Designing a minibinder against a DUF6036 domain-containing protein

An exposed β-strand rich in methionine poses two chemical problems. Its backbone needs hydrogen-bond partners in the correct register, and its flexible, oily side chains need a complementary surface to rest against. Such a strand, followed by a largely hydrophobic loop, forms the site considered here on a DUF6036 domain-containing protein from Planctomycetota. All structures are models, and every verdict on binding is a prediction drawn from them, not a measurement.

The target sequence is: MNSLEAIRAVIIELEKQDIEYLLVGAFACNLYAVPRSTNDADFVVTLPQPDIVKFTKSLGDDFKLDPQMMMEIFTGSVRHVLCYSPTDFEIELFQATQDPHHLEQWQRKVKASIAEIDCKAWVPTAEDVVIQKLRWARRKDLDDVVNLLVVSGDKLDWSYIDDWATKHETTQQLKQLRLEAGV

The starting binder, 73 residues long, is: EITITIERTDEPFNPDDRFVILNLDDDDETGTATLTAVVGNIRITINYPQSDEDAFDLFADLVRALIREVRKR

The predicted pose of the binder on its target:
């Protein structure tokens, strides 16, 4: 049993229960860049905390919800961690927020085929992946942006990206990454 | 039914962390739960009945408000 099948099972169950979600992070980025491997999967879900507990039980006994939660300080999003016990693979569920960019990303989402897990999933646009990773700003996130810009940069809505980078005060970092990518 | 405690601590939170930890402690013997978070040098604790489906959201909003106040310093 591999971790990619666990991700697929989460997506299937979210859609079976008619739960709105986004698959974000590396799996979303891989749609617009040269794919890379990742050790976790990240989702945004529209469930309040009690419903997240109920949802994790519906996935079965191989999925265990970590009782410790974390609140992301910029947006106030609460992160829950599911552990897929057979492989210790972590699936992160972020509660949806009223953050203005999160709301925009939600309205712009697209349904895409995710080859690694052999299913379709709701994902952000390429532009919204860039905007979100600039906010996270970990070294891995910045590397992901450069890779995305190299592959997809000529197709991006740059005015949209620049507007959000201004609002988030990430314009200097974006300029630097564009130079690295040659766009 | 819901009690809220806000108190200073001697161990200040480092604001450079990207996450605030929310610790949940269930007490099945009394049918209550306790949520605790530390932001800066302030600890917020809420004790509530396990059947209360709104208590988590109340606590999360309090933590969000405290994060905003600590980050203004």
């Amino acid at each position: 049993m591999n971790s990619l099948e666990a991700i697929r099972a989460v997506i299937i169950e979210l859609e079976k229960q008619d739960i709105e979600y986004l698959l974000v992070g590396a799996f979303a980025c891989n749609l617009y860049a040269v794919p890379r491997s990742t050790n976790d999967a990240d989702f945004v879900v529209t469930l309040p905390q009690p419903d997240i507990v109920k949802f994790t039980k519906s996935l079965g006994d191989d999925f265990k919800l970590d009782p410790q939660m974390m609140m992301e300080i910029f947006t106030g999003s609460v992160r829950h961690v599911l552990c897929y016990s057979p492989t210790d693979f972590e699936i992160e569920l972020f509660q949806a927020t009223q953050d203005p960019h999160h709301l925009e990303q939600w309205q712009r989402k697209v349904k895409a085929s995710i080859a690694e897990i052999d299913c379709k999933a709701w994902v952000p646009t390429a532009e919204d992946v860039v905007i979100q990773k600039l906010r996270w700003a970990r070294r891995k996130d910045l590397d992901d942006v450069v890779n995305l810009l190299v592959v997809s940069g000529d197709k991006l809505d740059w005015s949209y990206i620049d507007d959000w980078a201004t609002k988030h005060e990430t314009t200097q970092q974006l300029k630097q990454l564009r130079l690295e990518a040659g766009v | 039914e819901i009690t809220i405690t806000i108190e200073r601590t001697d161990e200040p939170f480092n604001p450079d962390d990207r996450f605030v930890i929310l610790n949940l402690d269930d007490d099945d013997e009394t049918g209550t739960a306790t949520l605790t978070a530390v932001v800066g040098n302030i600890r917020i604790t809420i004790n509530y009945p396990q059947s209360d489906e709104d208590a988590f959201d109340l606590f999360a909003d309090l933590v969000r408000a405290l994060i905003r106040e600590v980050r203004k310093r």

The binder lays its second strand alongside the target's, with V20 and L22 making backbone hydrogen bonds to target M71 and M69. Binder F19 lies against target M70, M71, E72, R79 and W136, while the binder's helix covers M69, M71, V78 and the loop from I73 to G76. Each round alters the best design so far, called the incumbent, and is judged against it. Substitutions always refer to the binder.

Round 1 tests L22→M, which is predicted to be harmless but no improvement. Methionine keeps the backbone bond to target M69 and the packing on M69 and V78. It loses M71, while binder L24 gains a backbone bond to target P67. One flexible hydrophobic side chain seems able to stand in for another, and the starting design remains the incumbent.

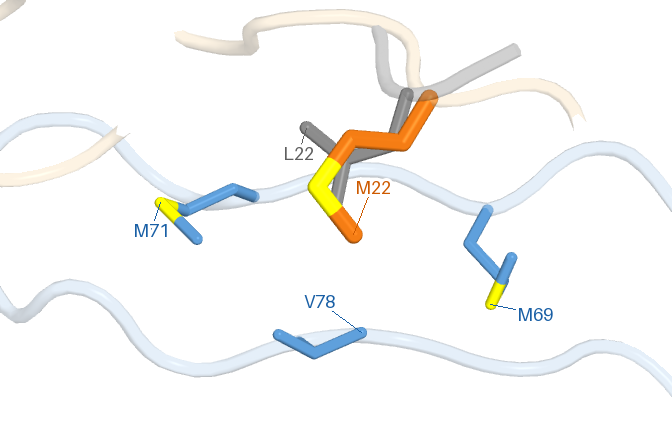
L22→M is shown with target M69, M71 and V78, with the old side chain gray, the new one orange and the target's residues blue. In every panel, a dashed line is a polar contact in that particular model; the text follows the consensus of the predictions, so the two can differ.

In round 2, R64→Y scores above the incumbent. From the binder's helix, arginine packs on target M71 and G76 and hydrogen-bonds to the G76 backbone. Tyrosine retains that packing, extends it to F74 and T75, and bonds to the F74 backbone instead. Binder R71 also gains contact with target I73. A broad ring tipped with a hydroxyl probably suits a loop that offers both nonpolar surface and exposed backbone. Y64 is carried forward.

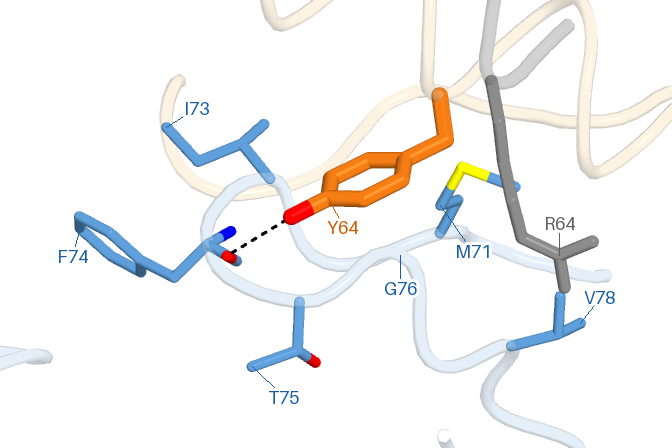
R64→Y is shown with target M71, V78 and the loop from I73 to G76.

Round 3 combines I21→K/A60→W and is expected to reduce affinity sharply. On the strand, lysine touches target Q68 and M70 just as isoleucine does. In the helix, alanine only grazes M71, whereas tryptophan presses on M71, I73, T75 and G76. Meanwhile binder L24 and F56 lose target M69, and F56 also loses Q49. The large ring may wedge the surfaces apart, although the lysine could share the blame.

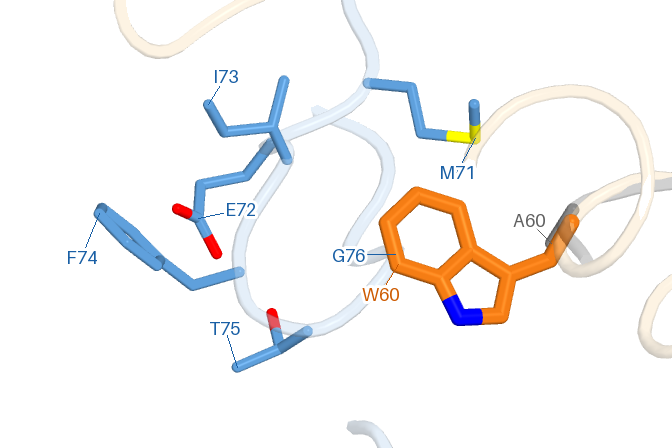
A60→W is shown with target residues M71 through G76, the old binder being laid onto the new pose.

The pair in round 4, L22→Y/A60→T, scores far below the incumbent. Tyrosine holds the backbone bond to target M69 but loses V78, and threonine merely brushes M71, G76 and V78. Binder F19 loses target R79, and Y64 no longer packs on F74. Both substitutions add bulk and a hydroxyl near the same nonpolar patch, and either could disturb the fit.

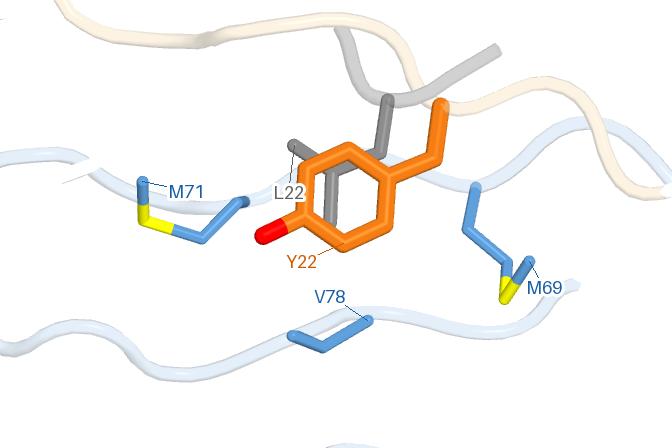
L22→Y is shown with target M69, M71 and V78.

Round 5 introduces F19→W/N47→D, with no clear change in predicted binding. Tryptophan occupies the same site as phenylalanine, among target M70, M71, E72, R79, F94 and W136, so there appears to be room for a larger ring. Position 47, on the binder's fourth strand, makes no lasting contact with the target in either form. Binder R18 trades packing on W136 for F74. Neither substitution is retained.

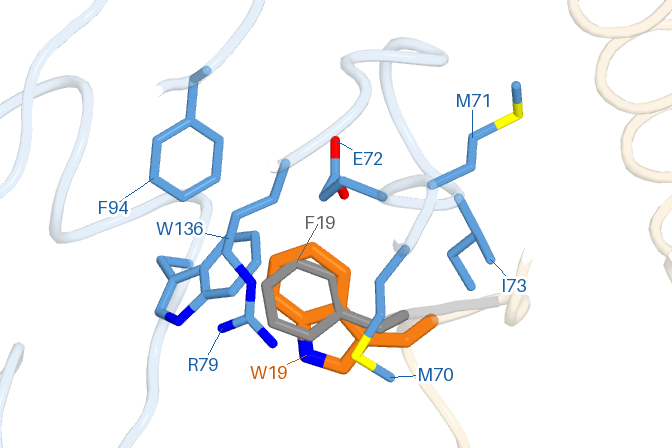
F19→W is shown with target M70, M71, E72, I73, R79, F94 and W136.

Y64→L, in round 6, is predicted to be harmful. Leucine reaches only target G76, giving up M71, F74, T75 and the hydrogen bond to the F74 backbone. Binder I67 loses M71 as well. Hydrophobicity alone is apparently insufficient here, since leucine has neither the reach of tyrosine nor its polar tip.

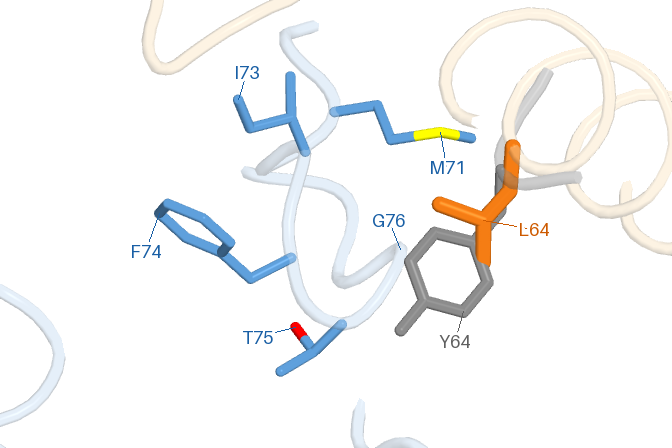
Y64→L is shown with target M71 and the loop from I73 to G76.

Round 7 makes the substitution V20→A, which scores below the incumbent. The backbone bond to target M71 survives, but binder L22 loses V78, even as L24 gains a backbone bond to P67. Valine's β-branched side chain favors an extended strand, so its role may be to hold this segment in shape.

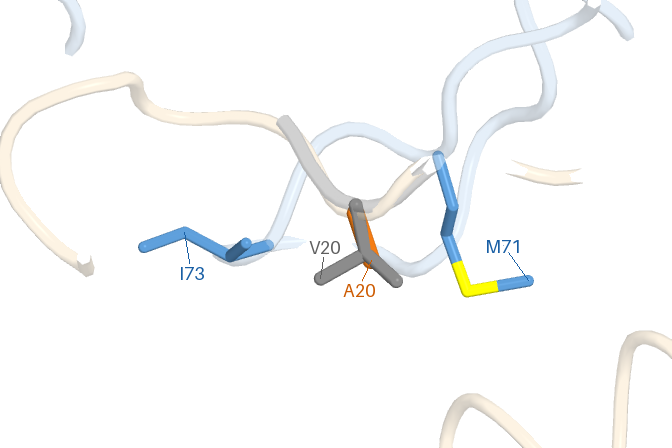
V20→A is shown with target M71 and I73.

In round 8, D17→F/Y64→D is expected to reduce affinity. Phenylalanine, in the loop before the binder's second strand, packs on target I73, which aspartate scarcely reaches. At position 64, the short, charged aspartate only skims M71 and I73, and tyrosine's packing and hydrogen bond are gone. Binder F19, L22 and L24 lose target R79, V78 and M69 respectively, though L24 gains P67. Given round 6, losing tyrosine is the likelier cause, and the effect of F17 alone is unknown.

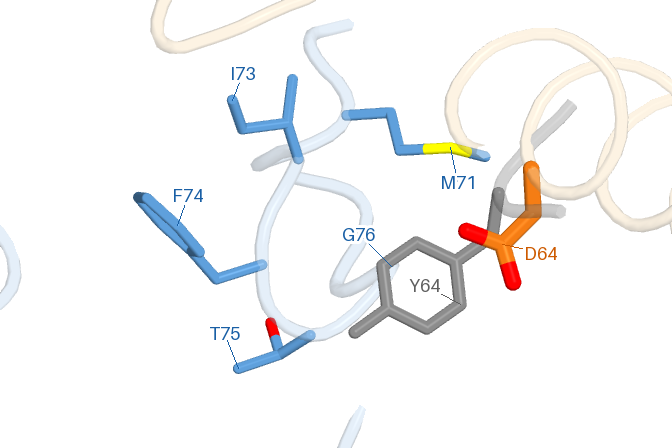
Y64→D is shown with target M71 and the loop from I73 to G76.

Round 9 tries F56→S, and the result scores below the incumbent. From the helix, phenylalanine rests on target Q49, M69 and V78. Serine keeps only Q49, to which it hydrogen-bonds, and binder D57 forms a bond to target Q95, but L24 loses M69. The new polar contacts, probably in competition with water, do not seem to repay the loss of nonpolar burial.

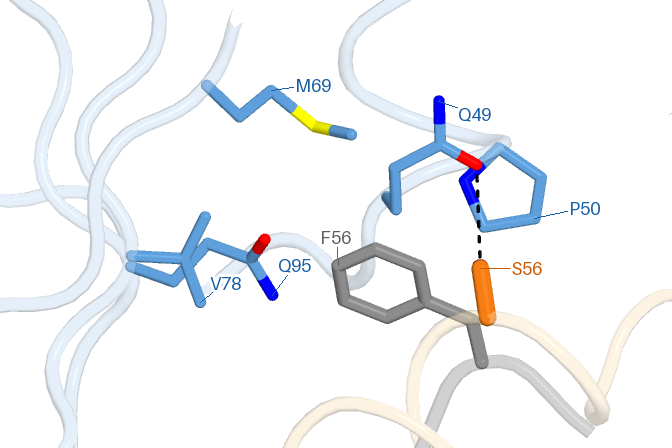
F56→S is shown with target Q49, P50, M69, V78 and Q95.

Round 10 pairs P15→L/F19→W and is expected to enhance affinity. Position 15 lies in a loop and has no persistent target contact as proline or leucine, while tryptophan again meets the same target residues as phenylalanine. The contacts therefore do not explain the gain. The larger ring may fill its site better, or removing proline may relax the loop, but W19 with a different partner made no clear difference in round 5, so neither can be credited alone. Both join Y64 in the new incumbent.

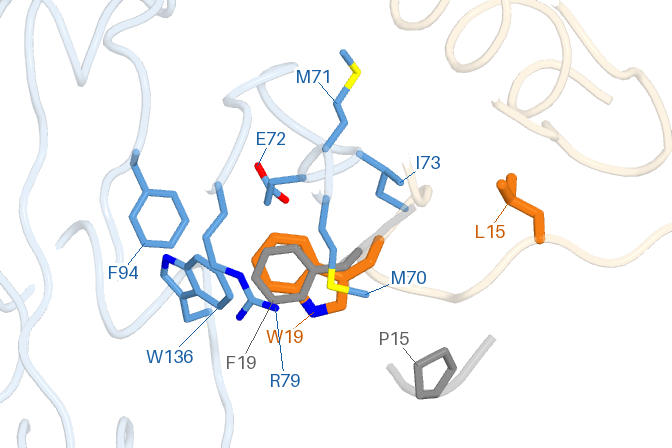
F19→W, made together with P15→L, is shown with target M70, M71, E72, I73, R79, F94 and W136.

I21→T, in round 11, is predicted to be harmless, scoring about level with the incumbent. Threonine still packs on target Q68 but no longer on M70. That contact appears dispensable, perhaps because binder W19 also covers M70 and threonine preserves the β-branching that suits a strand. The incumbent keeps I21.

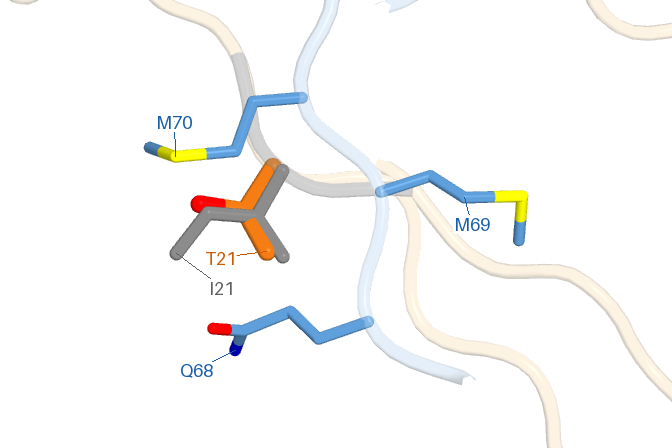
I21→T is shown with target Q68, M69 and M70.

Round 12 brings R18→G/A60→E, which scores far below the incumbent. The loop arginine packs on target W136 and hydrogen-bonds to its backbone, while lying near the like charge of R138. Glycine keeps only the backbone bond to I73. Glutamate packs on M71 and V78, which alanine hardly touches, and binder L24 loses M69 while gaining a backbone bond to P67. Both the loss of the W136 contacts and the placing of a charge against oily side chains are plausible costs.

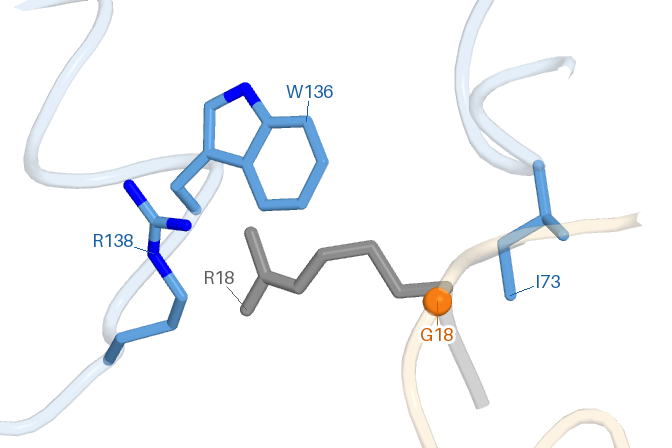
R18→G is shown with target I73, W136 and R138.

In round 13, L22→N/A60→G is predicted to be very harmful. No reliable model of the complex emerges, so the new contacts cannot be read. Asparagine puts a polar amide where leucine lay against target M69 and V78, and glycine tends to destabilize a helix. Either could undermine the binding surface.

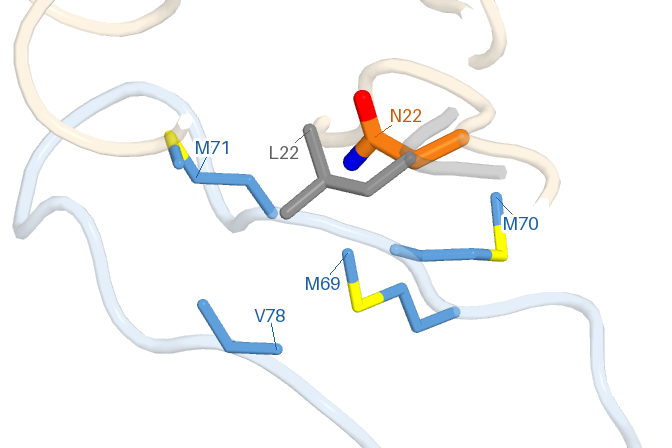
L22→N is shown with target M69, M70, M71 and V78.

Round 14 tests L22→F/L24→M and scores below the incumbent. Phenylalanine preserves the backbone bond and the packing on target M69 and V78, and adds M71. Methionine, further along the strand, touches M69 as leucine does. Binder R18 is also no longer close to target R138. These contacts offer no obvious reason for the decline, though a rigid ring may fit less comfortably than a flexible chain.

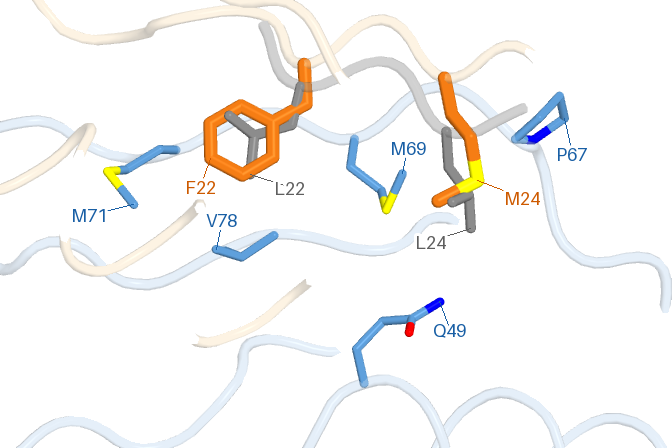
L22→F/L24→M is shown with target Q49, P67, M69, M71 and V78.

R18→G by itself, in round 15, is expected to reduce affinity. The backbone bond to target I73 remains and binder L15 now packs on I73, but both interactions with W136 disappear. Arginine thus seems worth keeping despite the nearby R138, and glycine may also loosen the loop. The decline is smaller than in round 12, which suggests that A60→E carries a cost of its own.

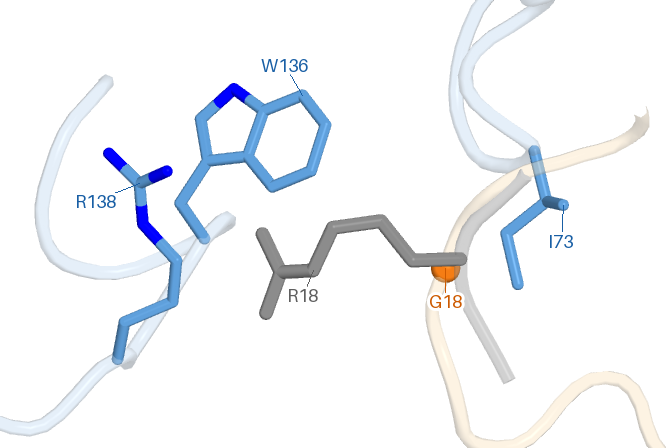
R18→G is shown with target I73, W136 and R138.

Round 16 makes the substitution L35→F, which is predicted to be very harmful. Leucine, on the binder's third strand, is at the edge of contact with target M69. Phenylalanine packs on it, and binder L22 gains M71. Added contacts do not account for so large a fall, but the ring may crowd the binder's core and distort the surface it supports.

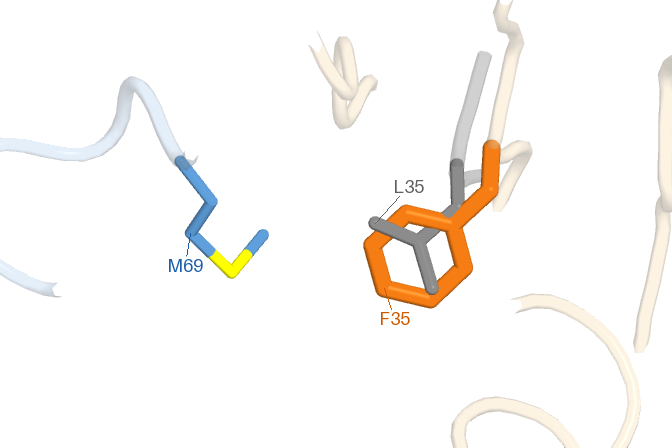
L35→F is shown with target M69.

In round 17, V20→L scores below the incumbent. The backbone bond to target M71 again survives, but binder I67 loses M71 and binder R71 loses I73. Binder R18 moves away from target R138 and bonds to the R135 backbone. Since both alanine and leucine do worse, valine's size and branching probably help to position the strand and the neighboring helix.

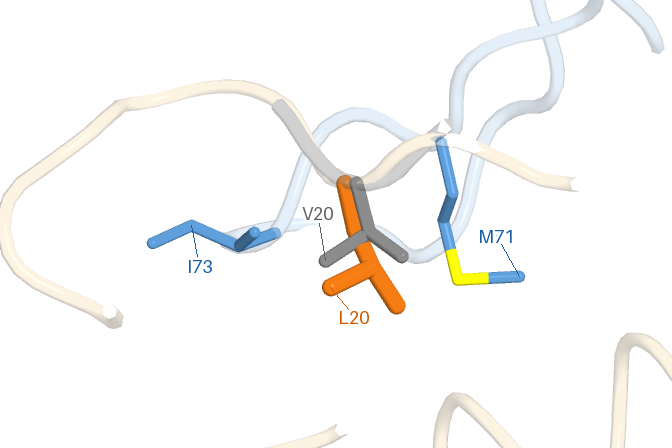
V20→L is shown with target M71 and I73.

The best design overall is the incumbent from round 10. It carries P15→L/F19→W/R64→Y, scores above the starting design, and has a confidently modeled interface.

Its sequence is: EITITIERTDEPFNLDDRWVILNLDDDDETGTATLTAVVGNIRITINYPQSDEDAFDLFADLVYALIREVRKR

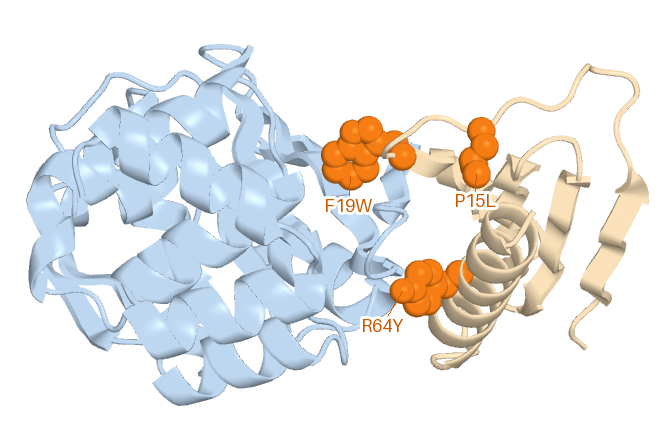
The final complex is shown with the target pale blue, the binder pale orange, and the side chains that differ from the start as orange spheres.

For this target, the predictions favor a binder whose backbone pairs with target M69, M71 and I73 through positions 22, 20 and 18. Valine is preferred at 20, and leucine or methionine at 22, while 21 accepts isoleucine or threonine. Position 19 presents an aromatic ring to the site lined by target M70, R79, F94 and W136, with tryptophan scoring best when accompanied by L15. Arginine at 18 reaches W136. On the helix, the models favor phenylalanine at 56, over target M69 and V78, and tyrosine at 64, where it can both cover the target loop and bond to its backbone. Binder L24, V63, I67 and R71 complete the packing, although none is tested alone.

The predictions argue against glycine at 18, serine at 56, leucine or aspartate at 64, and phenylalanine at 35. Alanine is the safest choice at 60, since every design replacing it scores far lower, though always with a second substitution present. Additional contact is not in itself an advantage on this surface, where larger side chains near M69 and M71 often touch more of the target in designs predicted to bind less well.